Side-chain swaps in a minibinder against a ClbS/DfsB family protein

The target was a four-helix bundle protein of the ClbS/DfsB family from a Candidatus Heimdallarchaeota archaeon, possibly one domain of a longer chain. Its site combined aromatic and aliphatic side chains on helices with histidines, charged residues and neighbouring loops.

Target sequence: MNEEISLEKKIDNMKKTTEFLLALDESFTLPNGWKTKDLLLHLWSWDDEFVKICQFKMKDSLDKCEFEFQSMKMEYSEWNDYVLDKMKDITFKEAKVKFKETRQKIIGLFEELIKKPEIVEDEKSSYRTDKILDLWQHDKQHLEAGGAKIEF

Starting binder, 90 residues: SMKDTYQTVFELYRNGEISKEELIDVLEEFAAEVREKVYEFGSEKFRREAEELLAEFLDALYSVDSEEELDELERLKQKVMGNFIVFLIG

A model of the two together, with the target as the first chain:
Amino acid sequence: MNEEISLEKKIDNMKKTTEFLLALDESFTLPNGWKTKDLLLHLWSWDDEFVKICQFKMKDSLDKCEFEFQSMKMEYSEWNDYVLDKMKDITFKEAKVKFKETRQKIIGLFEELIKKPEIVEDEKSSYRTDKILDLWQHDKQHLEAGGAKIEF
Amino acid sequence: SMKDTYQTVFELYRNGEISKEELIDVLEEFAAEVREKVYEFGSEKFRREAEELLAEFLDALYSVDSEEELDELERLKQKVMGNFIVFLIG
């Protein structure tokens, strides 16, 4: 039953989408006009925010988790456009490096999180581990929108 | 990064700058956005989970009165966002 895939399987899925993303050339195109560079910067920006979520969860802190996104008082689409405009002069090679490095960090943090029962089983958390580990589905959604076919 | 500190809808309500009706309007729009994104991009499982959690959130919203209930409503809003952030980010 795919509805209840394991946390380990979610991480494996993310490794598969990451491998696919890193193999894309510059010409991959989404229906919204984004090219590969735009997609990688978009994913990098959210991976970076999810790093903050993971670090918050590991501190077992009651402090409010404040993403850069939330502090900017923007809708999600406005934040996404802001990121791409801010990073418009970065090269494809540089975007790929940023994405790869941050993605390696977030996957490592996911692997640490799933080993901690007190975090995994915390149903009261605003950021439940099983839900943030669904981030691979965001990759999948974009890849499929651009015509990619990935087997999980 | 550049940061602007801005008052949340909860801070505005606590400070008396908006009415309860205005708080309800804003949070209903948030709930509608969550439902829309989950229905557009999510599986049936996510749609079921969203309906359940949003029902809890909206019940809390329509019954909020005390400061403790407002704190709980704020926690629930964060929980809704966190449960479906994968679909909200676009």

The binder met the target mainly through helix 4 and its terminal Gly90, whose backbone hydrogen-bonded to target His42, His138 and His142. All structures and binding effects described here were computed, not measured, and may be mistaken. Each mutant was compared with the parent, meaning the best design up to that point.

The first mutant was N83Q + I89H. Binder Asn83 had rested against target Lys131, while Ile89 lay among target Trp46, Tyr76 and His138, its backbone hydrogen-bonded to Asn80. Predicted affinity worsened, and no reliable binding arrangement emerged. Polar histidine may have suited that aromatic pocket poorly, although the swaps were not separated.

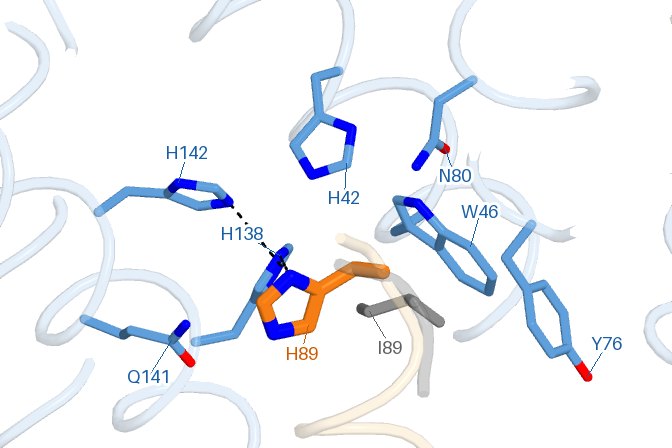
I89H with target Trp46, Tyr76, Asn80 and His138; in close-ups the old side chain is gray, the new one orange and target residues blue. These views use one predicted model apiece and draw its polar contacts as dashes; some don't hold up in repeat predictions, and the text doesn't count them.

V86D + I89H paired the same Ile89 swap with a change at binder Val86, which had touched target Asp134, Leu135 and His138. The prediction was for greatly reduced binding, again without a trustworthy placement. Aspartate would have put a negative charge beside Asp134 and a nonpolar leucine, plausibly adding to any cost of the histidine.

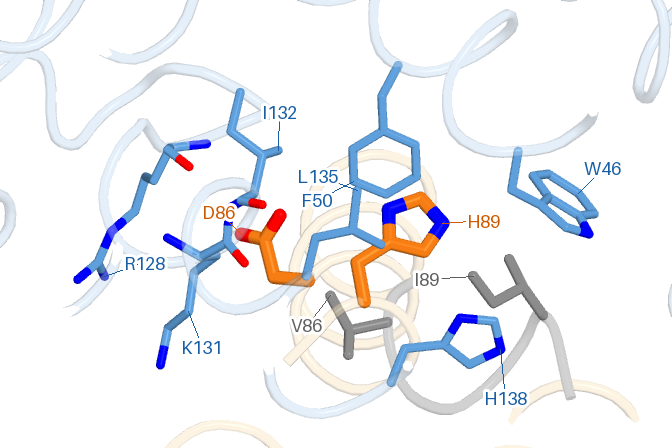
V86D + I89H laid onto the parent's pose, with target Trp46, Phe50, Leu135 and His138.

N83M altered only the binder's neighbour of target Lys131. Computed affinity turned out about unchanged. Methionine kept that contact and reached target Arg128, but lying along these flexible, charged side chains apparently offered little.

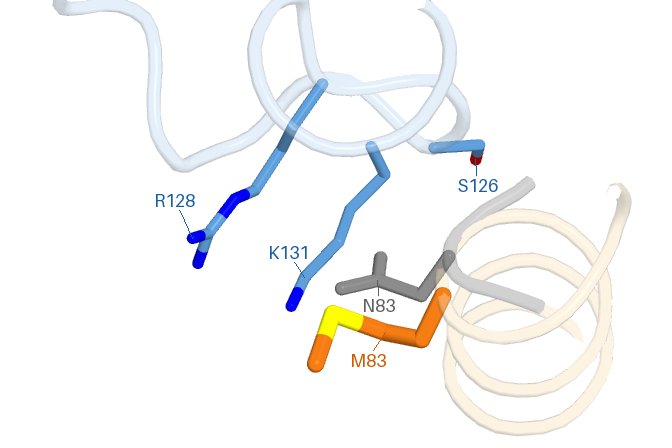
N83M with target Ser126, Arg128 and Lys131.

In F46W + E49N, both swaps fell in binder helix 3, where Phe46 had touched target Asp134 and Glu49 formed a salt bridge with Lys131. Predicted affinity was maintained. The tryptophan spanned both target residues, Asn49 only grazed Lys131, and binder Met81 gained contact with target Phe67. Broader packing may have offset the lost salt bridge, or that bridge may have mattered little.

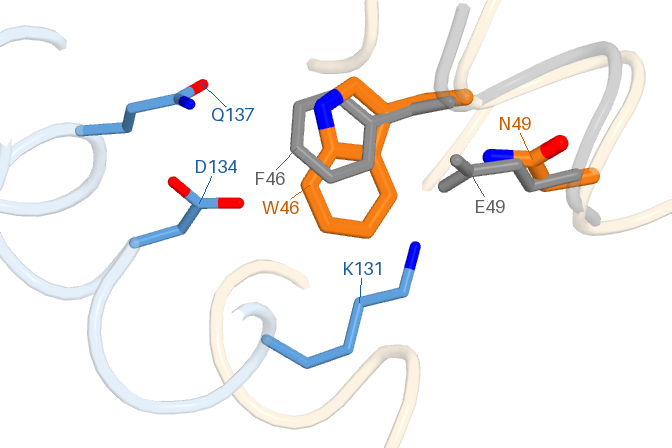
F46W + E49N with target Lys131, Asp134 and Gln137.

S1N + M81Y replaced binder Ser1, which had brushed target Glu68, and Met81 in helix 4, which had met Gln70. The predicted effect on binding was negligible. Asn1 made no lasting contact, while Tyr81 lay against target Tyr76 and Tyr127. Binder Glu33 also reached Tyr76, but Ile89 lost it and Tyr6 left target Lys73, suggesting an even exchange.

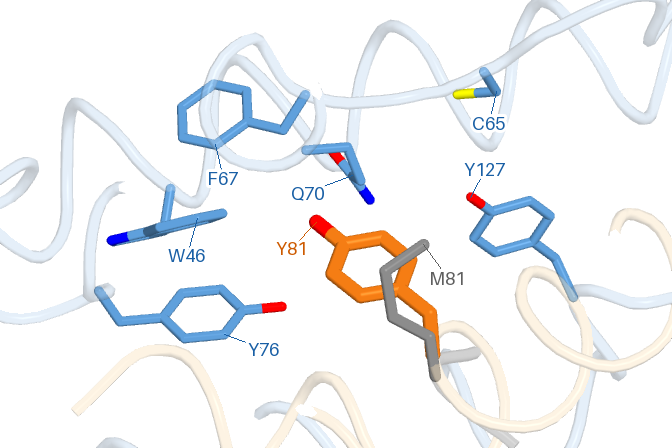
M81Y with target Phe67, Gln70, Tyr76 and Tyr127.

Y6F + V86F changed binder Tyr6, in helix 1 against target Lys73, and Val86, beside Asp134, Leu135 and His138. Modelled affinity came out lower. Phe6 moved to target Ser71 and Met72, and binder Met81 picked up Phe69. Phe86 touched Asp134 and Gln137 but lost Leu135 and His138, so the ring was probably too large for the valine's niche.

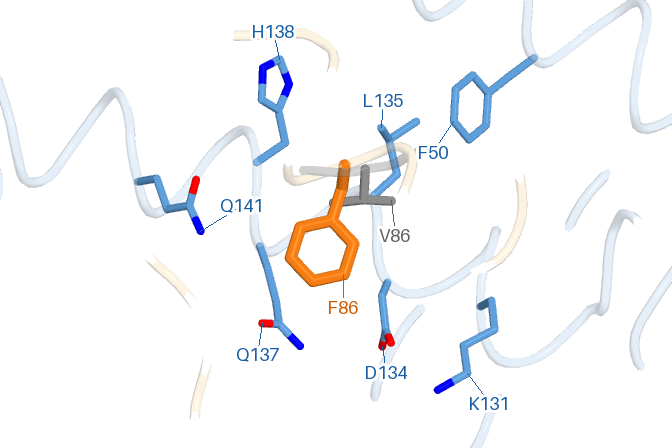
V86F with target Asp134, Leu135, Gln137 and His138.

K79R + G82P involved two helix 4 residues: Lys79 had leaned on target Ser126, and Gly82 had skimmed Ser126, Tyr127 and Lys131. Predicted affinity worsened. Pro82 met Tyr127, but the binder shifted, Arg79 found no stable partner, and binder Gln78 lost its hydrogen bond to Tyr127. Binder Lys45 also came near the like-charged target Arg128. Proline, which lacks a backbone amide hydrogen, may have distorted the helix.

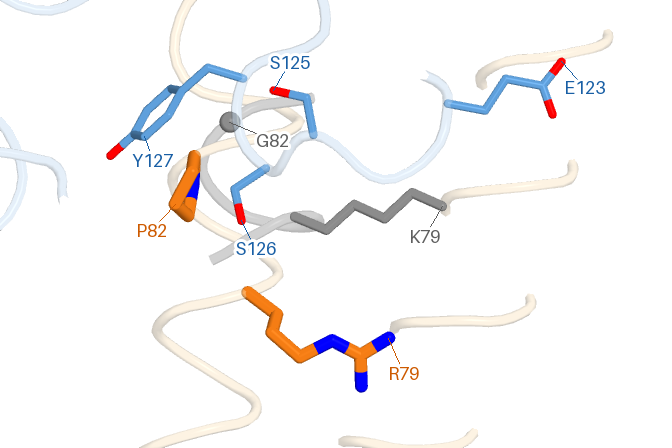
K79R + G82P with target Ser125, Ser126 and Tyr127.

K3S + Q78Y exchanged binder Lys3, in a loop touching target Ser71, and Gln78, the hydrogen-bond partner of target Tyr127. Binding was predicted to be essentially unaffected. Ser3 had no persistent contact and Tyr78 merely brushed Ser126 and Tyr127, implying that neither original interaction was essential.

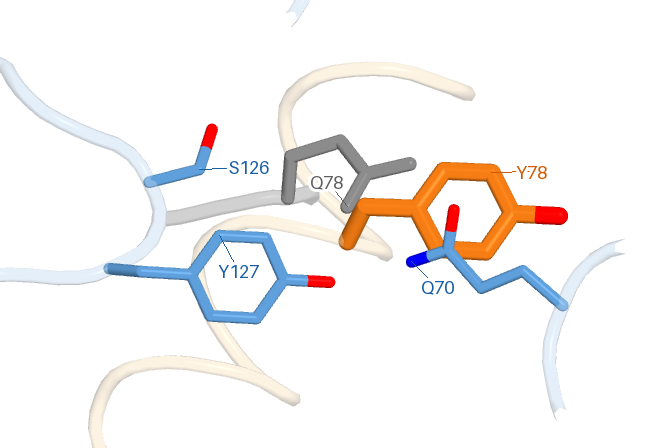
Q78Y with target Gln70, Ser126 and Tyr127.

D4W + N83W introduced tryptophan at binder Asp4, a loop residue with no regular partner, and at Asn83, beside target Lys131. Computed affinity turned out far lower, and the binder could not be placed with confidence. Since flexible methionine had been tolerated at 83, the rigid indole may have crowded the site, though Trp4 could also have contributed.

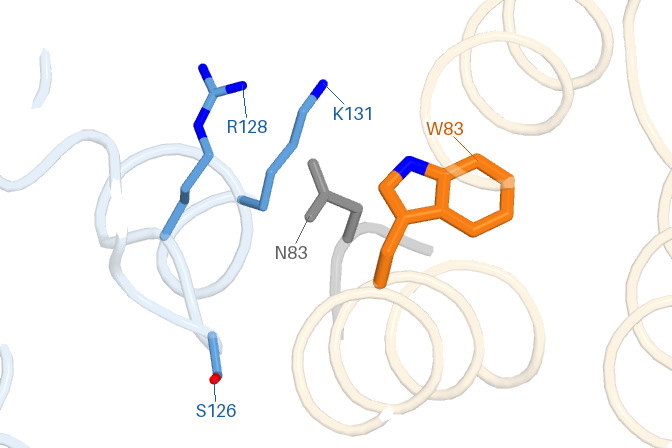
N83W with target Ser126, Arg128 and Lys131.

D4R + V86Y revisited the unengaged binder Asp4 and the Val86 contact with target Asp134, Leu135 and His138. Predicted affinity worsened. Arg4 remained unengaged, and Tyr86 touched Asp134, Gln137 and His138. Like phenylalanine, it lost Leu135, again suggesting that a ring could not sit where valine did.

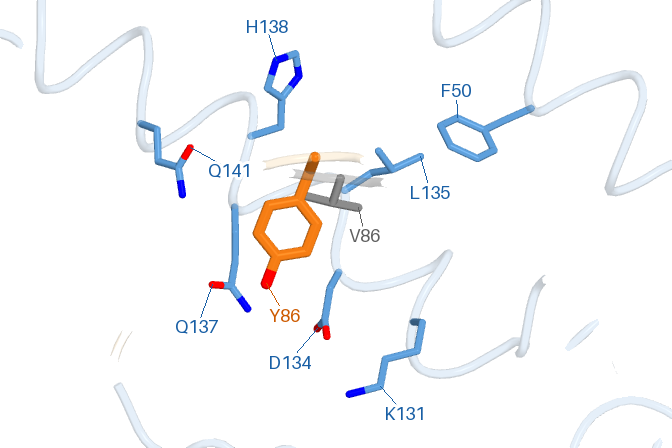
V86Y with target Asp134, Leu135, Gln137 and His138.

D25A + Q78N changed binder Asp25, in helix 2 and clear of the target, and shortened Gln78, which had hydrogen-bonded to target Tyr127. The prediction was for enhanced binding, and this mutant became the parent. Ala25 stayed out of contact and Asn78 only grazed target Ser126. These contacts did not explain the gain, and neither swap could be credited alone.

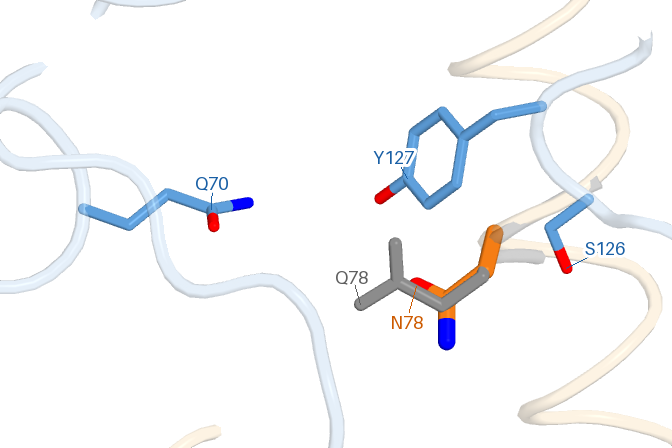
Q78N with target Gln70, Ser126 and Tyr127.

F46Y added a hydroxyl to binder Phe46, which in the new parent lay against target Gln137. Modelled affinity came out higher, and the swap was carried forward. Tyr46 rested on target Lys131 and hydrogen-bonded to Asp134. This single swap suggested that the charged patch preferred a ring able to donate a hydrogen bond in the right place, something tryptophan had not done in its paired mutant.

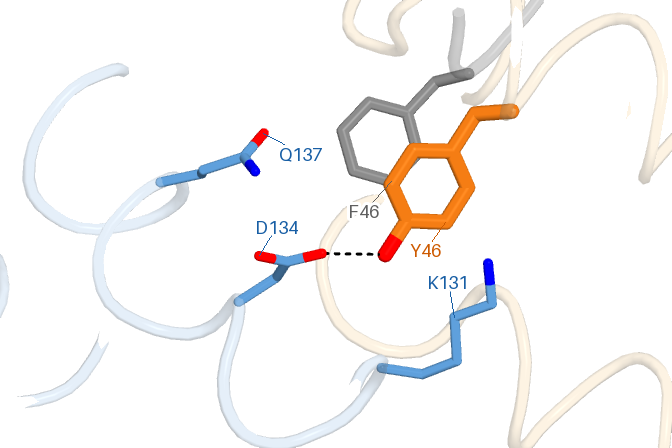
F46Y with target Lys131, Asp134 and Gln137.

V86N placed an amide at binder Val86, then in contact with target Asp134 and Leu135. Predicted affinity worsened sharply, with no dependable model of the complex. Asparagine is close to valine in size, so the likely cause was polarity against Leu135. With the earlier mutants, this suggested a need for a side chain both small and nonpolar.

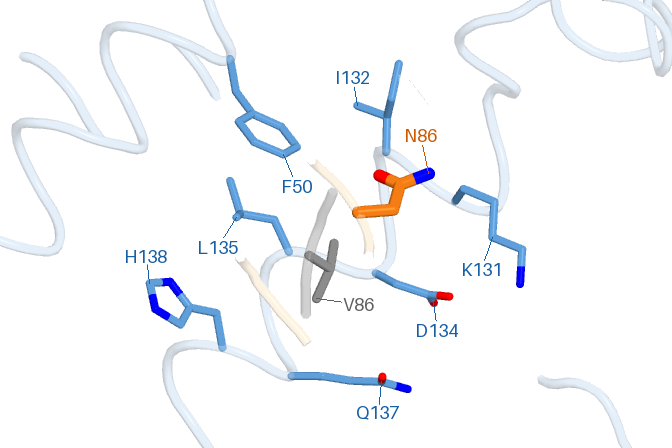
V86N with target Phe50, Asp134, Leu135 and His138.

Y46K + N83D put charges at binder Tyr46, which had engaged target Lys131 and Asp134, and at Asn83, now only skimming Ser126, Arg128 and Lys131. Binding was predicted to be reduced. Lys46 formed a salt bridge with Asp134 but sat close to Lys131, which Asp83 also touched, and binder Lys79 approached target Arg128. Repulsion between positive charges and loss of the ring may have outweighed the new bridge.

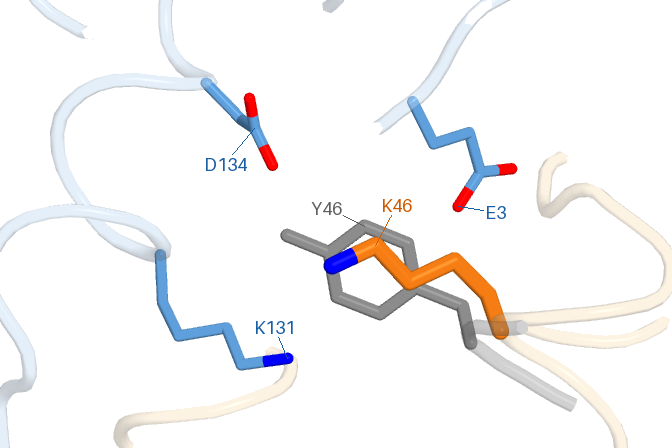
Y46K with target Glu3, Lys131 and Asp134.

E33D + F41N altered binder helix 2, where Glu33 had touched target Tyr76 and Phe41 had met Gln141. Computed affinity turned out much the same. The shorter Asp33 lost its contact, while Asn41 still reached Gln141. Neither the long acid nor the ring seemed necessary.

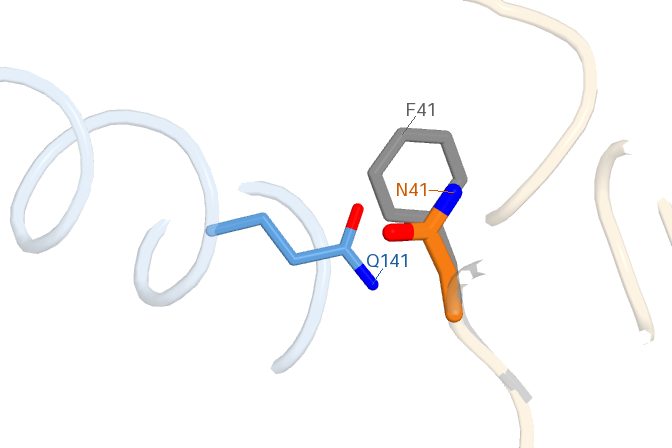
F41N with target Gln141.

K77W + I89W enlarged binder Lys77, in helix 4 against target Met72, and Ile89, which had touched Trp46 and His138 and bonded to Asn80 through its backbone. Predicted affinity worsened. The binder moved, bringing Trp77 to target Met74 and its Lys45 near target Arg128. Trp89 kept only His138, and a new backbone bond from binder Asn83 to target Ser126 evidently did not compensate. The indole was probably too bulky for the pocket.

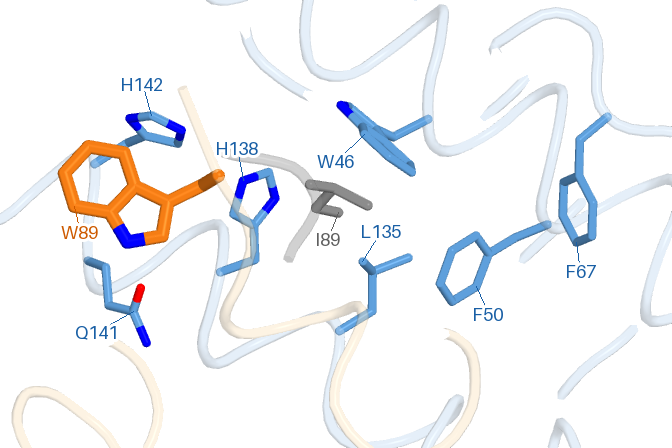
I89W with target Trp46, Phe50, Leu135 and His138.

K77Y + I89M changed the same binder residues, Lys77 beside target Met72 and Ile89 beside Trp46 and His138. The prediction was for enhanced binding, and this mutant became the parent. Met89 kept the backbone bond to Asn80 and reached target Trp46, Phe50, Leu135 and His138, whereas Tyr77 just brushed Gln70. The binder also repositioned, setting its Thr5 against target Lys73, Met74 and Glu75. Flexible methionine may have filled the pocket more fully, but its effect was not isolated.

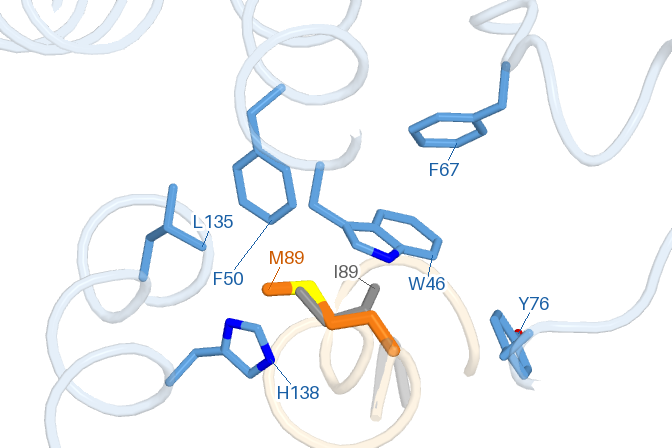
I89M with target Trp46, Phe50, Leu135 and His138.

M81F + M89I replaced binder Met81, now against target Phe67, and reverted Met89, which had spanned Trp46, Phe50, Leu135 and His138. Modelled affinity was about unchanged, so the parent was retained. Phe81 met target Phe67, Phe69 and Tyr76, while Ile89 gave up Phe50 and Leu135 and the binder's Thr5 contacts disappeared. Aromatic packing at 81 may have balanced those losses, or the earlier gain may have owed something to Tyr77.

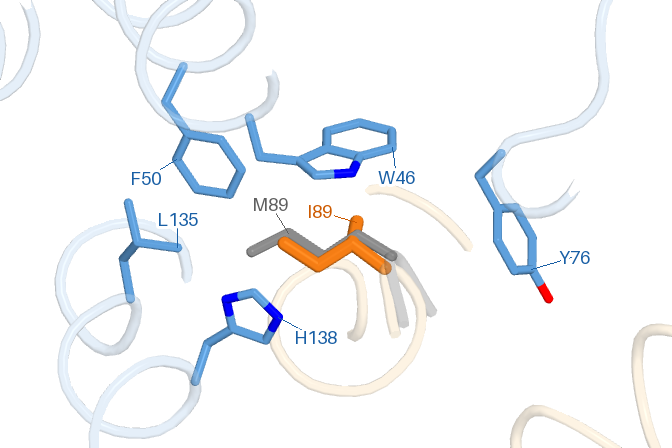
M89I with target Trp46, Phe50, Leu135 and His138.

The best design overall carried D25A + F46Y + K77Y + Q78N + I89M. It was predicted to bind far better than the starting binder, with a confidently modelled interface.

Final sequence: SMKDTYQTVFELYRNGEISKEELIAVLEEFAAEVREKVYEFGSEKYRREAEELLAEFLDALYSVDSEEELDELERLYNKVMGNFIVFLMG

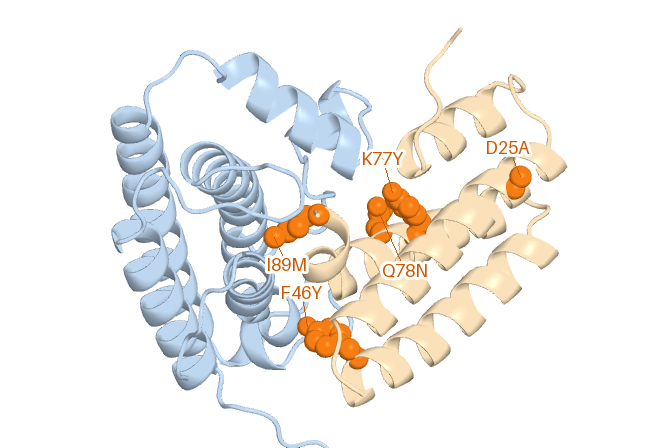
The final complex, with the target pale blue, the binder pale orange and side chains that differ from the start as orange spheres.

Taken together, the predictions favored a nonpolar end to binder helix 4, seated against target Trp46, Phe50, Leu135 and His138. Binder position 86 called for a small hydrophobic side chain such as valine, and position 89 for methionine or isoleucine. Ile85 and Leu88 completed this face and the Gly90 backbone bonded to the target histidines, although those three were never varied. At binder position 46, tyrosine was preferred, lying on target Lys131 and hydrogen-bonding to Asp134. Position 81 accepted methionine or a ring, and positions 33, 41 and 49 appeared tolerant.

The predictions argued against polar, charged or aromatic residues at binder position 86, most clearly asparagine. On the weaker evidence of paired swaps, they also disfavored histidine or tryptophan at 89, proline at 82, tryptophan at 83 and lysine at 46, where a positive charge faced target Lys131.